# Substitutions in a nanobody directed at an ATPase F subunit

A surface that mixes charged side chains, small apolar residues and exposed backbone is chemically demanding, because a binder must cover it while compensating each polar group for the water it loses. The site considered here was of this kind, and lay on the vacuolar H+-transporting two-sector ATPase F subunit from Betaproteobacteria. All structures and binding outcomes were computed, and none was measured experimentally.

Target sequence: MTGPVYIGDEISAAGWRLTGVRVSTPGPGRETEAFASARGRASLVLVSAAVAARIDAAALSTAAGALTPLMLVLPDPQGEVETPGLAGRLRTQLGLEG

Starting nanobody: DVQLVESGGGLVQAGGSLGLSCAASGTITSINIMGWYRQAPGKQREMVATSGTDGSTKYADSAKGRFTISRDNAKNTVYLQMNSLKPEDTAVYYCNYDEIIDGIPGESYWGQGTQVTVSS

A model of the two together, with the target as the first chain:
Amino acid sequence: MTGPVYIGDEISAAGWRLTGVRVSTPGPGRETEAFASARGRASLVLVSAAVAARIDAAALSTAAGALTPLMLVLPDPQGEVETPGLAGRLRTQLGLEG
Amino acid sequence: DVQLVESGGGLVQAGGSLGLSCAASGTITSINIMGWYRQAPGKQREMVATSGTDGSTKYADSAKGRFTISRDNAKNTVYLQMNSLKPEDTAVYYCNYDEIIDGIPGESYWGQGTQVTVSS
């Protein structure tokens, strides 16, 4: 069991690297594999909206129905209003603030 | 961080052969997947071939039978031998490194790309 994992694209992952959350930035065609691997080991799986759109729908549905690990799909900076410090606020909500 | 240095691109006649090489340096994970992707003008980047530290390999359908990926784990270097090249293979070829940490895919790193041009 590892702590939280964030799965996103390079740009979306930049702020998450600063929080100390483990970051996964799978290449094209490897998104579902990365997601499945993270679910087998992480305590919480955070997924950008853009990456989630590229994950197999059955895998997402299974994860959404499971008690553990929790899966959260987060706003993509490219597709929504970006708020400064979003990663910091999520760290605080998850108890990762040091 | 992982740094990737590609070499071996260039201009070649249709039917010819070309070898690509990519060396990884920096914070190298003991388990990783390295490979080659390519992007032709106006197209999306697509996988060509990958090779994991465990010996696994994958090939795109367009590459099977013509391209061979190999790697030297001691040198953290991956090679792509491209034979029977076609003008359709013309693209920028990118080296990719996917780290694996505790069984979870980590960050993905990319080279700057090397141009391959196949003339008819």

Numbering ran sequentially along each chain, without an antibody scheme. Residues belong to the nanobody unless attributed to the target. Each variant was built from and compared with the reference, the best design up to that point.

## p.Thr50Trp/p.Asp98Glu

This pair came out far ahead in the prediction and became the reference. In CDR2, Thr50 had lacked a stable contact, whereas Trp50 lay against target Arg30. In CDR3, the longer Glu98 preserved the salt bridge to that arginine. An aromatic face and a carboxylate are complementary partners for a guanidinium group, which may explain the joint gain.

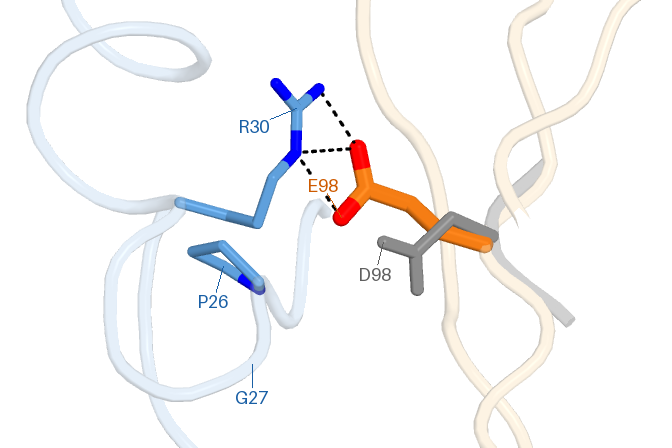
p.Asp98Glu, with the old side chain gray, the new one orange, and target Pro26, Gly27 and Arg30 blue. Throughout, dashed lines are the polar contacts of just the one model drawn; the text goes by what most predictions agree on, which may be fewer bonds.

## p.Ile101Lys/p.Gly103Arg/p.Ile104Tyr

These CDR3 substitutions were predicted to diminish binding and were dropped. Lys101 lost the packing and backbone hydrogen bond that isoleucine had made with target Arg22, and Arg103 approached target Arg41. Tyr104 hydrogen-bonded to target Thr2 but left target Ala38. Positive charge beside two arginines was a plausible liability.

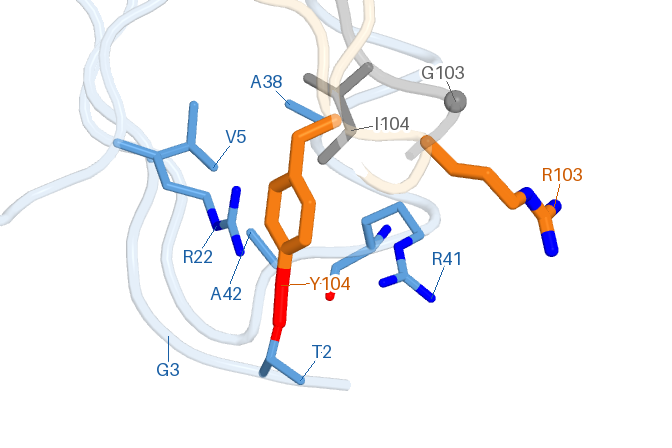
p.Ile104Tyr/p.Gly103Arg near target Thr2, Val5, Arg22 and Arg41.

## p.Ile33Phe/p.Gly103Pro/p.Gly106Tyr

The combination was computed to be highly unfavorable, and no reliable binding geometry emerged. In the reference, Ile33 of CDR1 touched target Arg30, and Gly106 formed a main-chain hydrogen bond with target Thr25. Replacing two glycines may have prevented CDR3 from adopting that close fit.

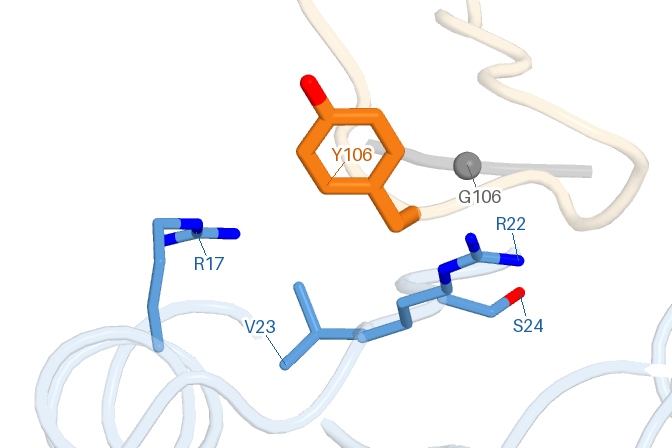
p.Gly106Tyr with target Arg17, Arg22, Val23 and Ser24.

## p.Glu98Gly/p.Gly106Arg

This variant was expected to be a much weaker binder and could not be placed with confidence. It removed the carboxylate paired with target Arg30 and put a long cation where the loop met target Thr25. Either change could have been responsible.

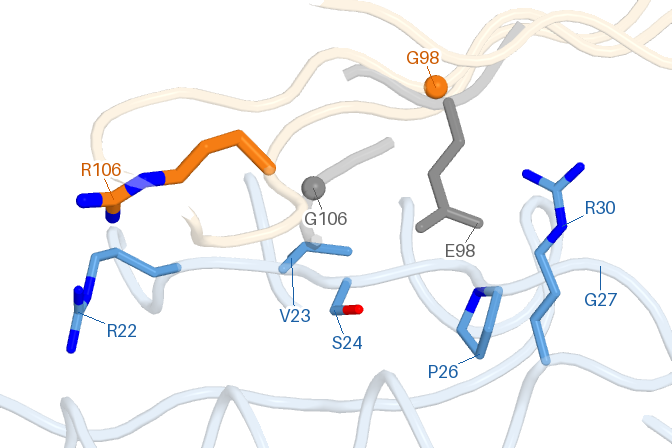
p.Gly106Arg/p.Glu98Gly with target Arg22, Ser24 and Arg30.

## p.Ile101Val/p.Asp102Glu/p.Ser108Ile

These changes came out behind in the prediction. Val101 kept the contacts with target Arg22, and Glu102 added a salt bridge to it. Ile108, however, merely rested on target Thr25, to which serine had hydrogen-bonded, suggesting that the cost lay in this lost polar pairing.

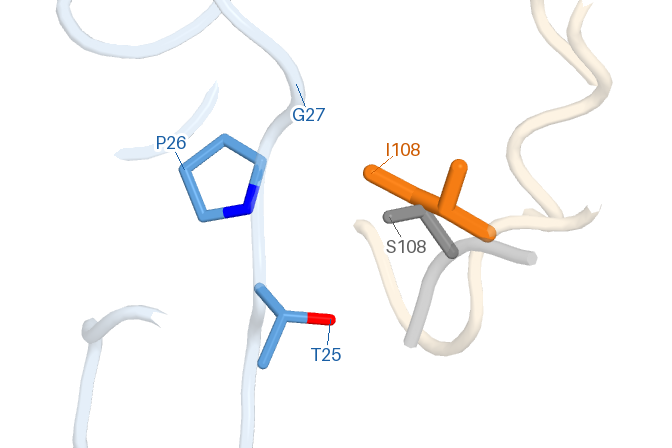
p.Ser108Ile beside target Thr25, Pro26 and Gly27.

## p.Ile101Val/p.Gly103Glu

The pair was predicted to be tolerated, with essentially no change, and the reference was retained. Val101 again behaved like isoleucine. Glu103 formed a salt bridge with target Arg41, which glycine had only grazed, but the cost of desolvating the charges may have offset their attraction.

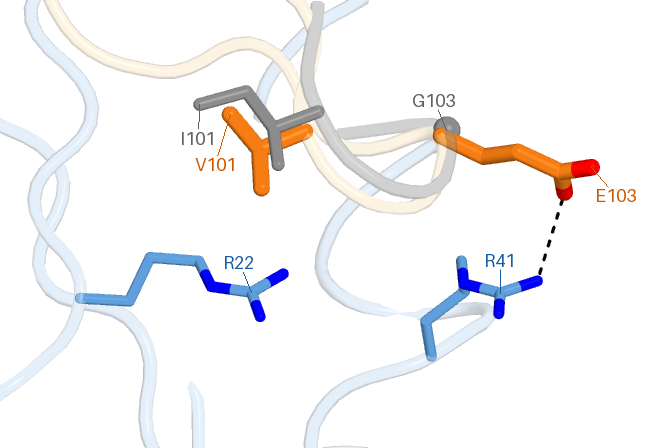
p.Gly103Glu/p.Ile101Val with target Arg22 and Arg41.

## p.Ile104Leu/p.Pro105Tyr/p.Ser108Asn

This set was predicted to boost binding and became the reference. Where proline had packed against target Ala34, Tyr105 also reached target Pro26, Arg30 and Glu33. Its backbone paired with that of target Thr25, taking over from Gly106, perhaps because tyrosine has the amide hydrogen that proline lacks. Asn108 hydrogen-bonded to target Thr25 and Arg30, and Leu104 lay on target Val5 and Arg22.

Elsewhere, Lys58 and Asn96 gained hydrogen bonds to target Gly29 and Arg30, respectively, while Ile101 released target Arg22. The benefit seemed to come from enclosing the target loop more completely.

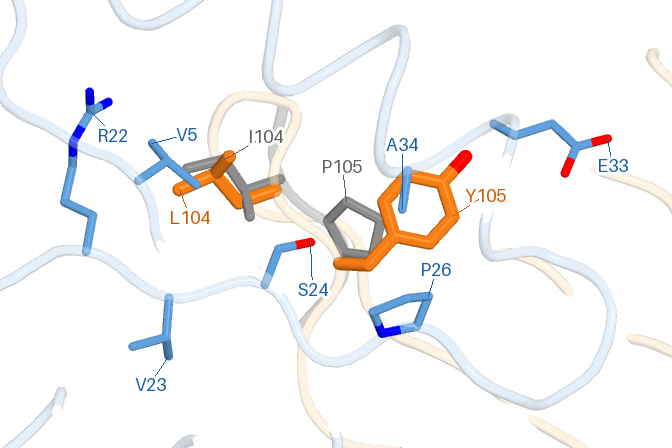
p.Pro105Tyr/p.Ile104Leu near target Val5, Arg22, Pro26 and Glu33, with the old binder overlaid on the new pose.

## p.Lys58Arg/p.Asp102Gly

The two substitutions were predicted to be severely damaging. Arg58 kept the salt bridge with target Glu33 but lost lysine's hydrogen bond to target Gly29 and approached target Arg30, from which Ile33 and Trp50 disengaged. Gly102 retained the backbone bond to target Arg41, so the bulkier cation at 58 was the likelier cause.

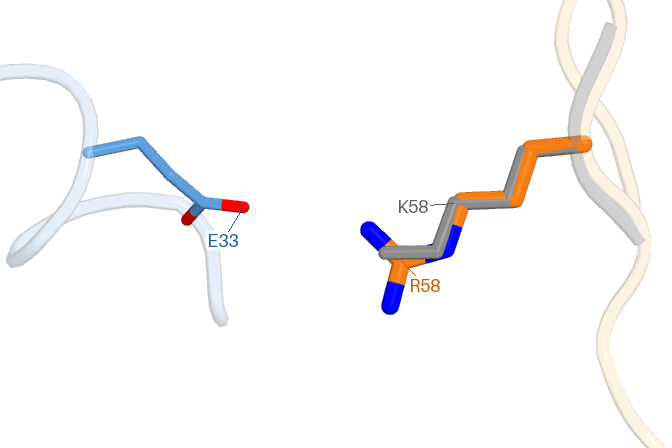
p.Lys58Arg beside target Glu33, with the old binder overlaid on the new pose.

## p.Trp50Arg/p.Tyr105Asn/p.Gly106Thr

This variant fell far behind in the prediction and yielded no dependable complex. Both aromatic rings that had covered target Arg30 and Glu33 were removed, and Arg50 may additionally have repelled the target arginine.

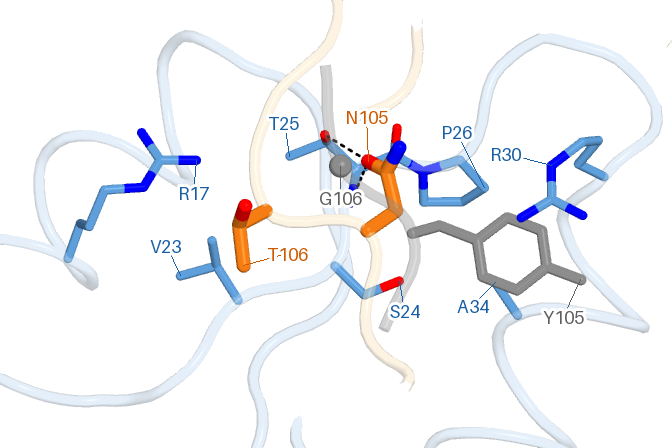
p.Tyr105Asn/p.Gly106Thr with target Thr25, Pro26, Arg30 and Ala34.

## p.Trp50Arg/p.Tyr105Val/p.Gly106Asp

These replacements were computed to be strongly unfavorable, again without a credible pose. Valine, although apolar, probably lacked tyrosine's reach toward target Arg30. Because Arg50 and the loss of Gly106 recurred, the contribution of position 105 remained unresolved.

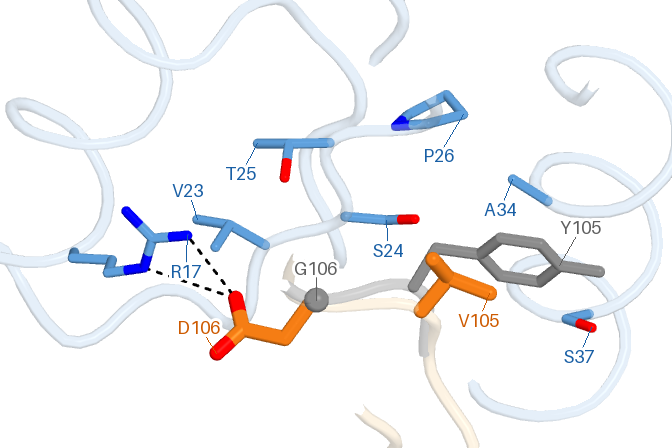
p.Tyr105Val/p.Gly106Asp with target Arg17, Thr25, Ala34 and Ser37.

## p.Tyr105Phe/p.Glu107Asn

The pair was predicted to diminish binding greatly. The contacts did little to explain this: Phe105 preserved those of tyrosine, and residue 107 only brushed the target before and after, although Gly103 lost a backbone bond to target Ser37. The missing hydroxyl or negative charge may have mattered.

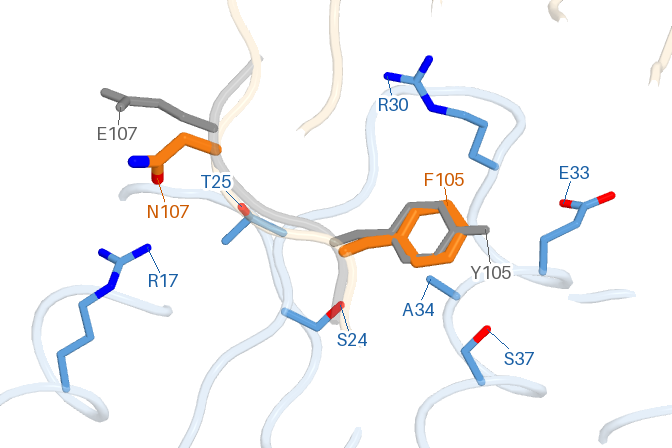
p.Tyr105Phe/p.Glu107Asn with target Arg17, Thr25, Arg30 and Glu33.

## p.Trp50Thr/p.Glu98Ala/p.Tyr105Phe

A far weaker binder was expected from this combination. Thr50 gave up tryptophan's packing on target Arg30 and Glu33, while Ala98 lost the salt bridge to target Arg30 and the hydrogen bond to target Gly27. Lys58 also detached. Phe105 kept most of tyrosine's contacts, but its presence in the preceding variant meant that it could not be assumed harmless.

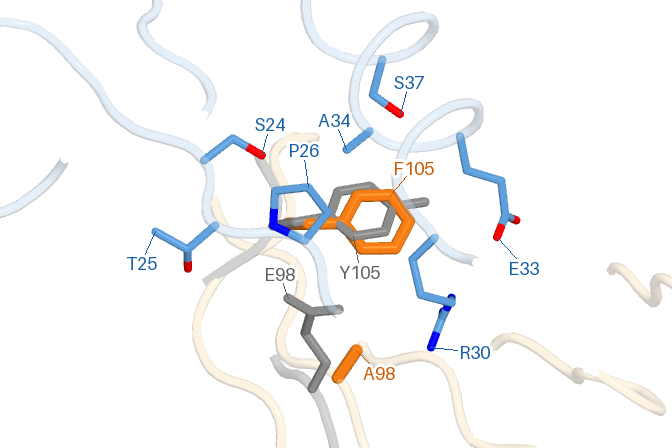
p.Tyr105Phe/p.Glu98Ala with target Pro26, Arg30 and Glu33.

## p.Asn96Ser/p.Leu104Tyr

These substitutions were predicted to be very damaging, leaving the binding mode uncertain. Serine may have been too short to reproduce asparagine's hydrogen bond to target Arg30, and tyrosine too large for leucine's place against target Val5 and Arg22.

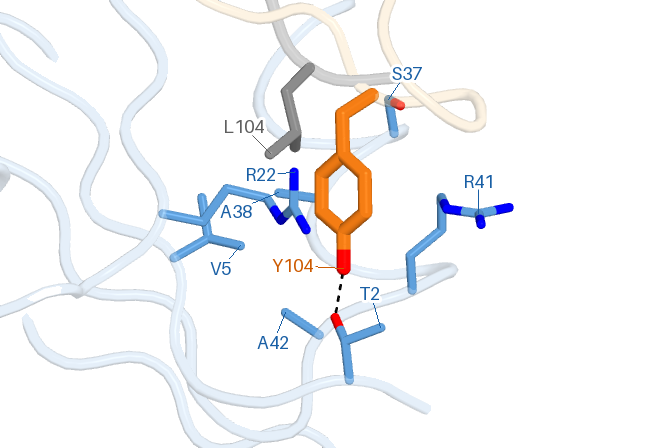
p.Leu104Tyr among target Val5, Arg22, Ala38 and Arg41.

## p.Ile33Trp/p.Asn96Tyr/p.Gly106Glu

The variant came out far behind in the prediction, and its pose shifted. Trp33 and Glu106 lost their predecessors' contacts with target Arg30 and Thr25, respectively. Tyr96 engaged target Pro26 and Gly27 instead of Arg30, while Trp50 and Lys58 left target Glu33. Added bulk probably displaced the nanobody.

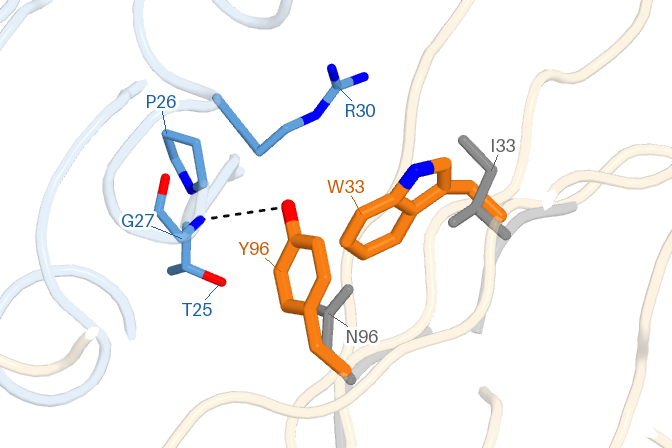
p.Asn96Tyr/p.Ile33Trp near target Pro26, Gly27 and Arg30, with the old binder overlaid on the new pose.

## p.Gly106Phe/p.Asn108Arg

Binding was predicted to diminish sharply with this pair. Phe106 touched target Val23 but lost the backbone bond to target Thr25, and Arg108 kept none of asparagine's hydrogen bonds to target Thr25 and Arg30. New apolar contact apparently could not replace that polar network.

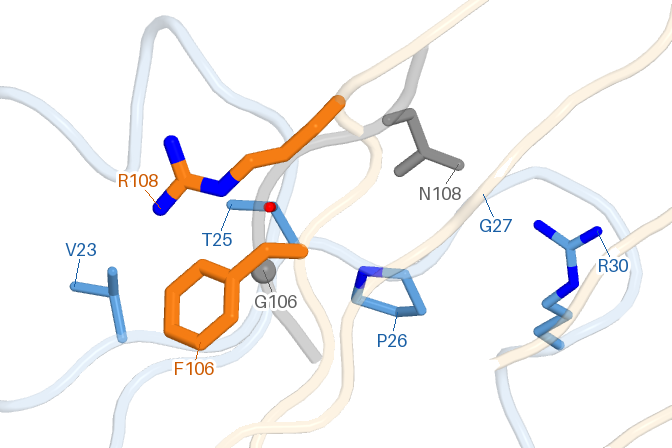
p.Asn108Arg/p.Gly106Phe with target Val23, Thr25 and Arg30.

## p.Ile31Glu/p.Asp102Glu/p.Glu107Asp

This set was predicted to be advantageous and became the reference. Whereas Glu107 had scarcely met the target, Asp107 formed a salt bridge with target Arg17, despite the nearby like charge of target Glu10. Glu102 kept the backbone bond to target Arg41, and residue 31 still made no lasting contact. The new bridge offered the simplest explanation, although Glu31 might have attracted the arginine-rich site from a distance.

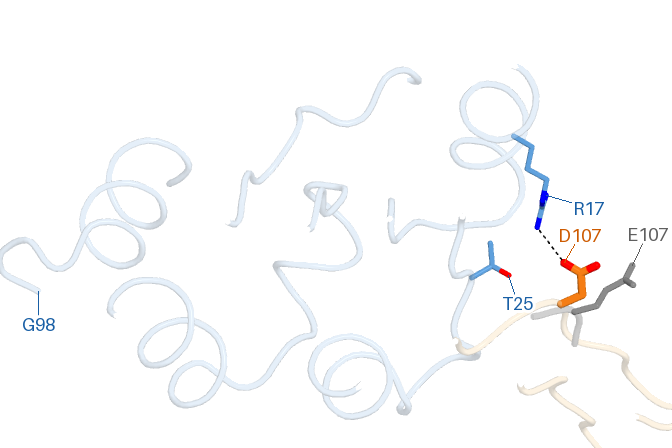
p.Glu107Asp near target Arg17 and Thr25.

## p.Glu98Asp/p.Tyr105Arg/p.Asp107Ser

The combination was computed to be very unfavorable. The shorter Asp98 still paired with target Arg30 but no longer reached target Pro26 or Gly27. Arg105 brought like charge beside target Arg30 and lost the backbone bonds to target Ser24 and Thr25, while Ser107 abandoned target Arg17. The penalty probably reflected several of these losses.

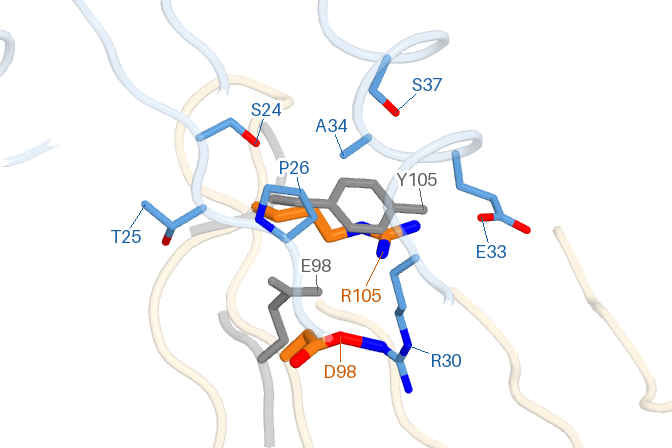
p.Tyr105Arg/p.Glu98Asp with target Ser24, Thr25, Pro26 and Arg30.

## p.Ile33Tyr/p.Glu98Met/p.Leu104Phe

This variant was expected to bind much more weakly, and no trustworthy pose was obtained. Methionine could not supply glutamate's charge to target Arg30, and the rings at 33 and 104 may have crowded surfaces that had accommodated aliphatic side chains.

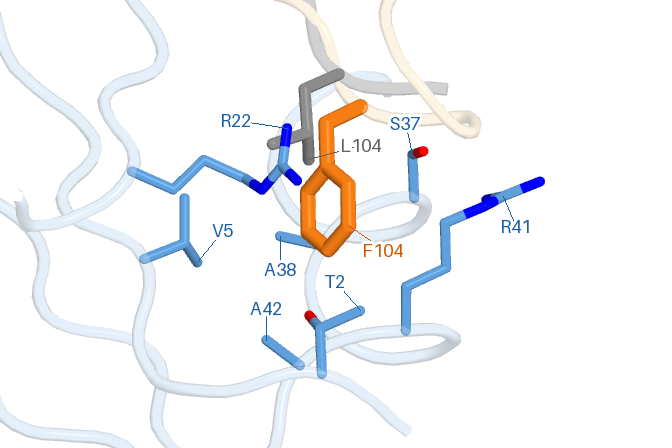
p.Leu104Phe among target Val5, Arg22, Ala38 and Arg41.

## The resulting design and the preferences of the site

The best design carried p.Ile31Glu/p.Thr50Trp/p.Asp98Glu/p.Asp102Glu/p.Ile104Leu/p.Pro105Tyr/p.Glu107Asp/p.Ser108Asn. It came out far ahead of the starting nanobody in the prediction, with a confidently modelled interface.

Final sequence: DVQLVESGGGLVQAGGSLGLSCAASGTITSENIMGWYRQAPGKQREMVAWSGTDGSTKYADSAKGRFTISRDNAKNTVYLQMNSLKPEDTAVYYCNYEEIIEGLYGDNYWGQGTQVTVSS

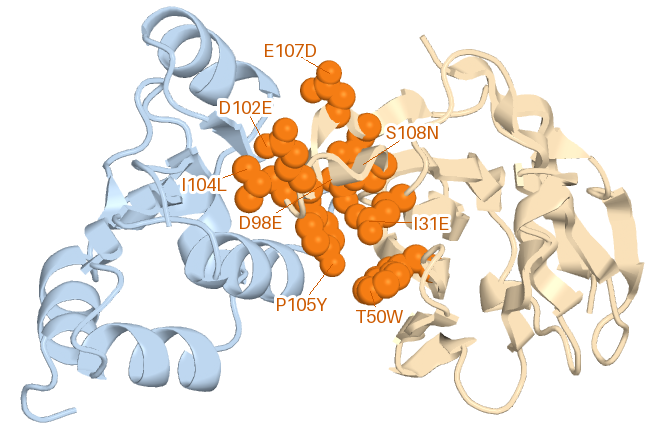
The final complex, with the target pale blue, the binder pale orange and side chains differing from the start as orange spheres.

The predictions favored a binder that surrounded target Arg30: Ile33, Trp50 and Tyr105 provided packing, Glu98 a long-reaching carboxylate, and Asn96, Asn108 and framework Tyr37 hydrogen bonds. The backbone of Tyr105 and Gly106 held the target's Ser24–Thr25 segment. Around this core, the preferred design placed aliphatic Leu104 against target Val5, Arg22, Ala38 and Arg41, Lys58 by target Glu33, and a short acid at 107 by target Arg17.

The predictions disfavored new cations near the target's arginines, aromatic rings at 33 or 104, a shortened or neutral residue at 98, and every tested replacement of Gly106 or Tyr105. Since substitutions always came in groups, these preferences remained inferences about individual positions.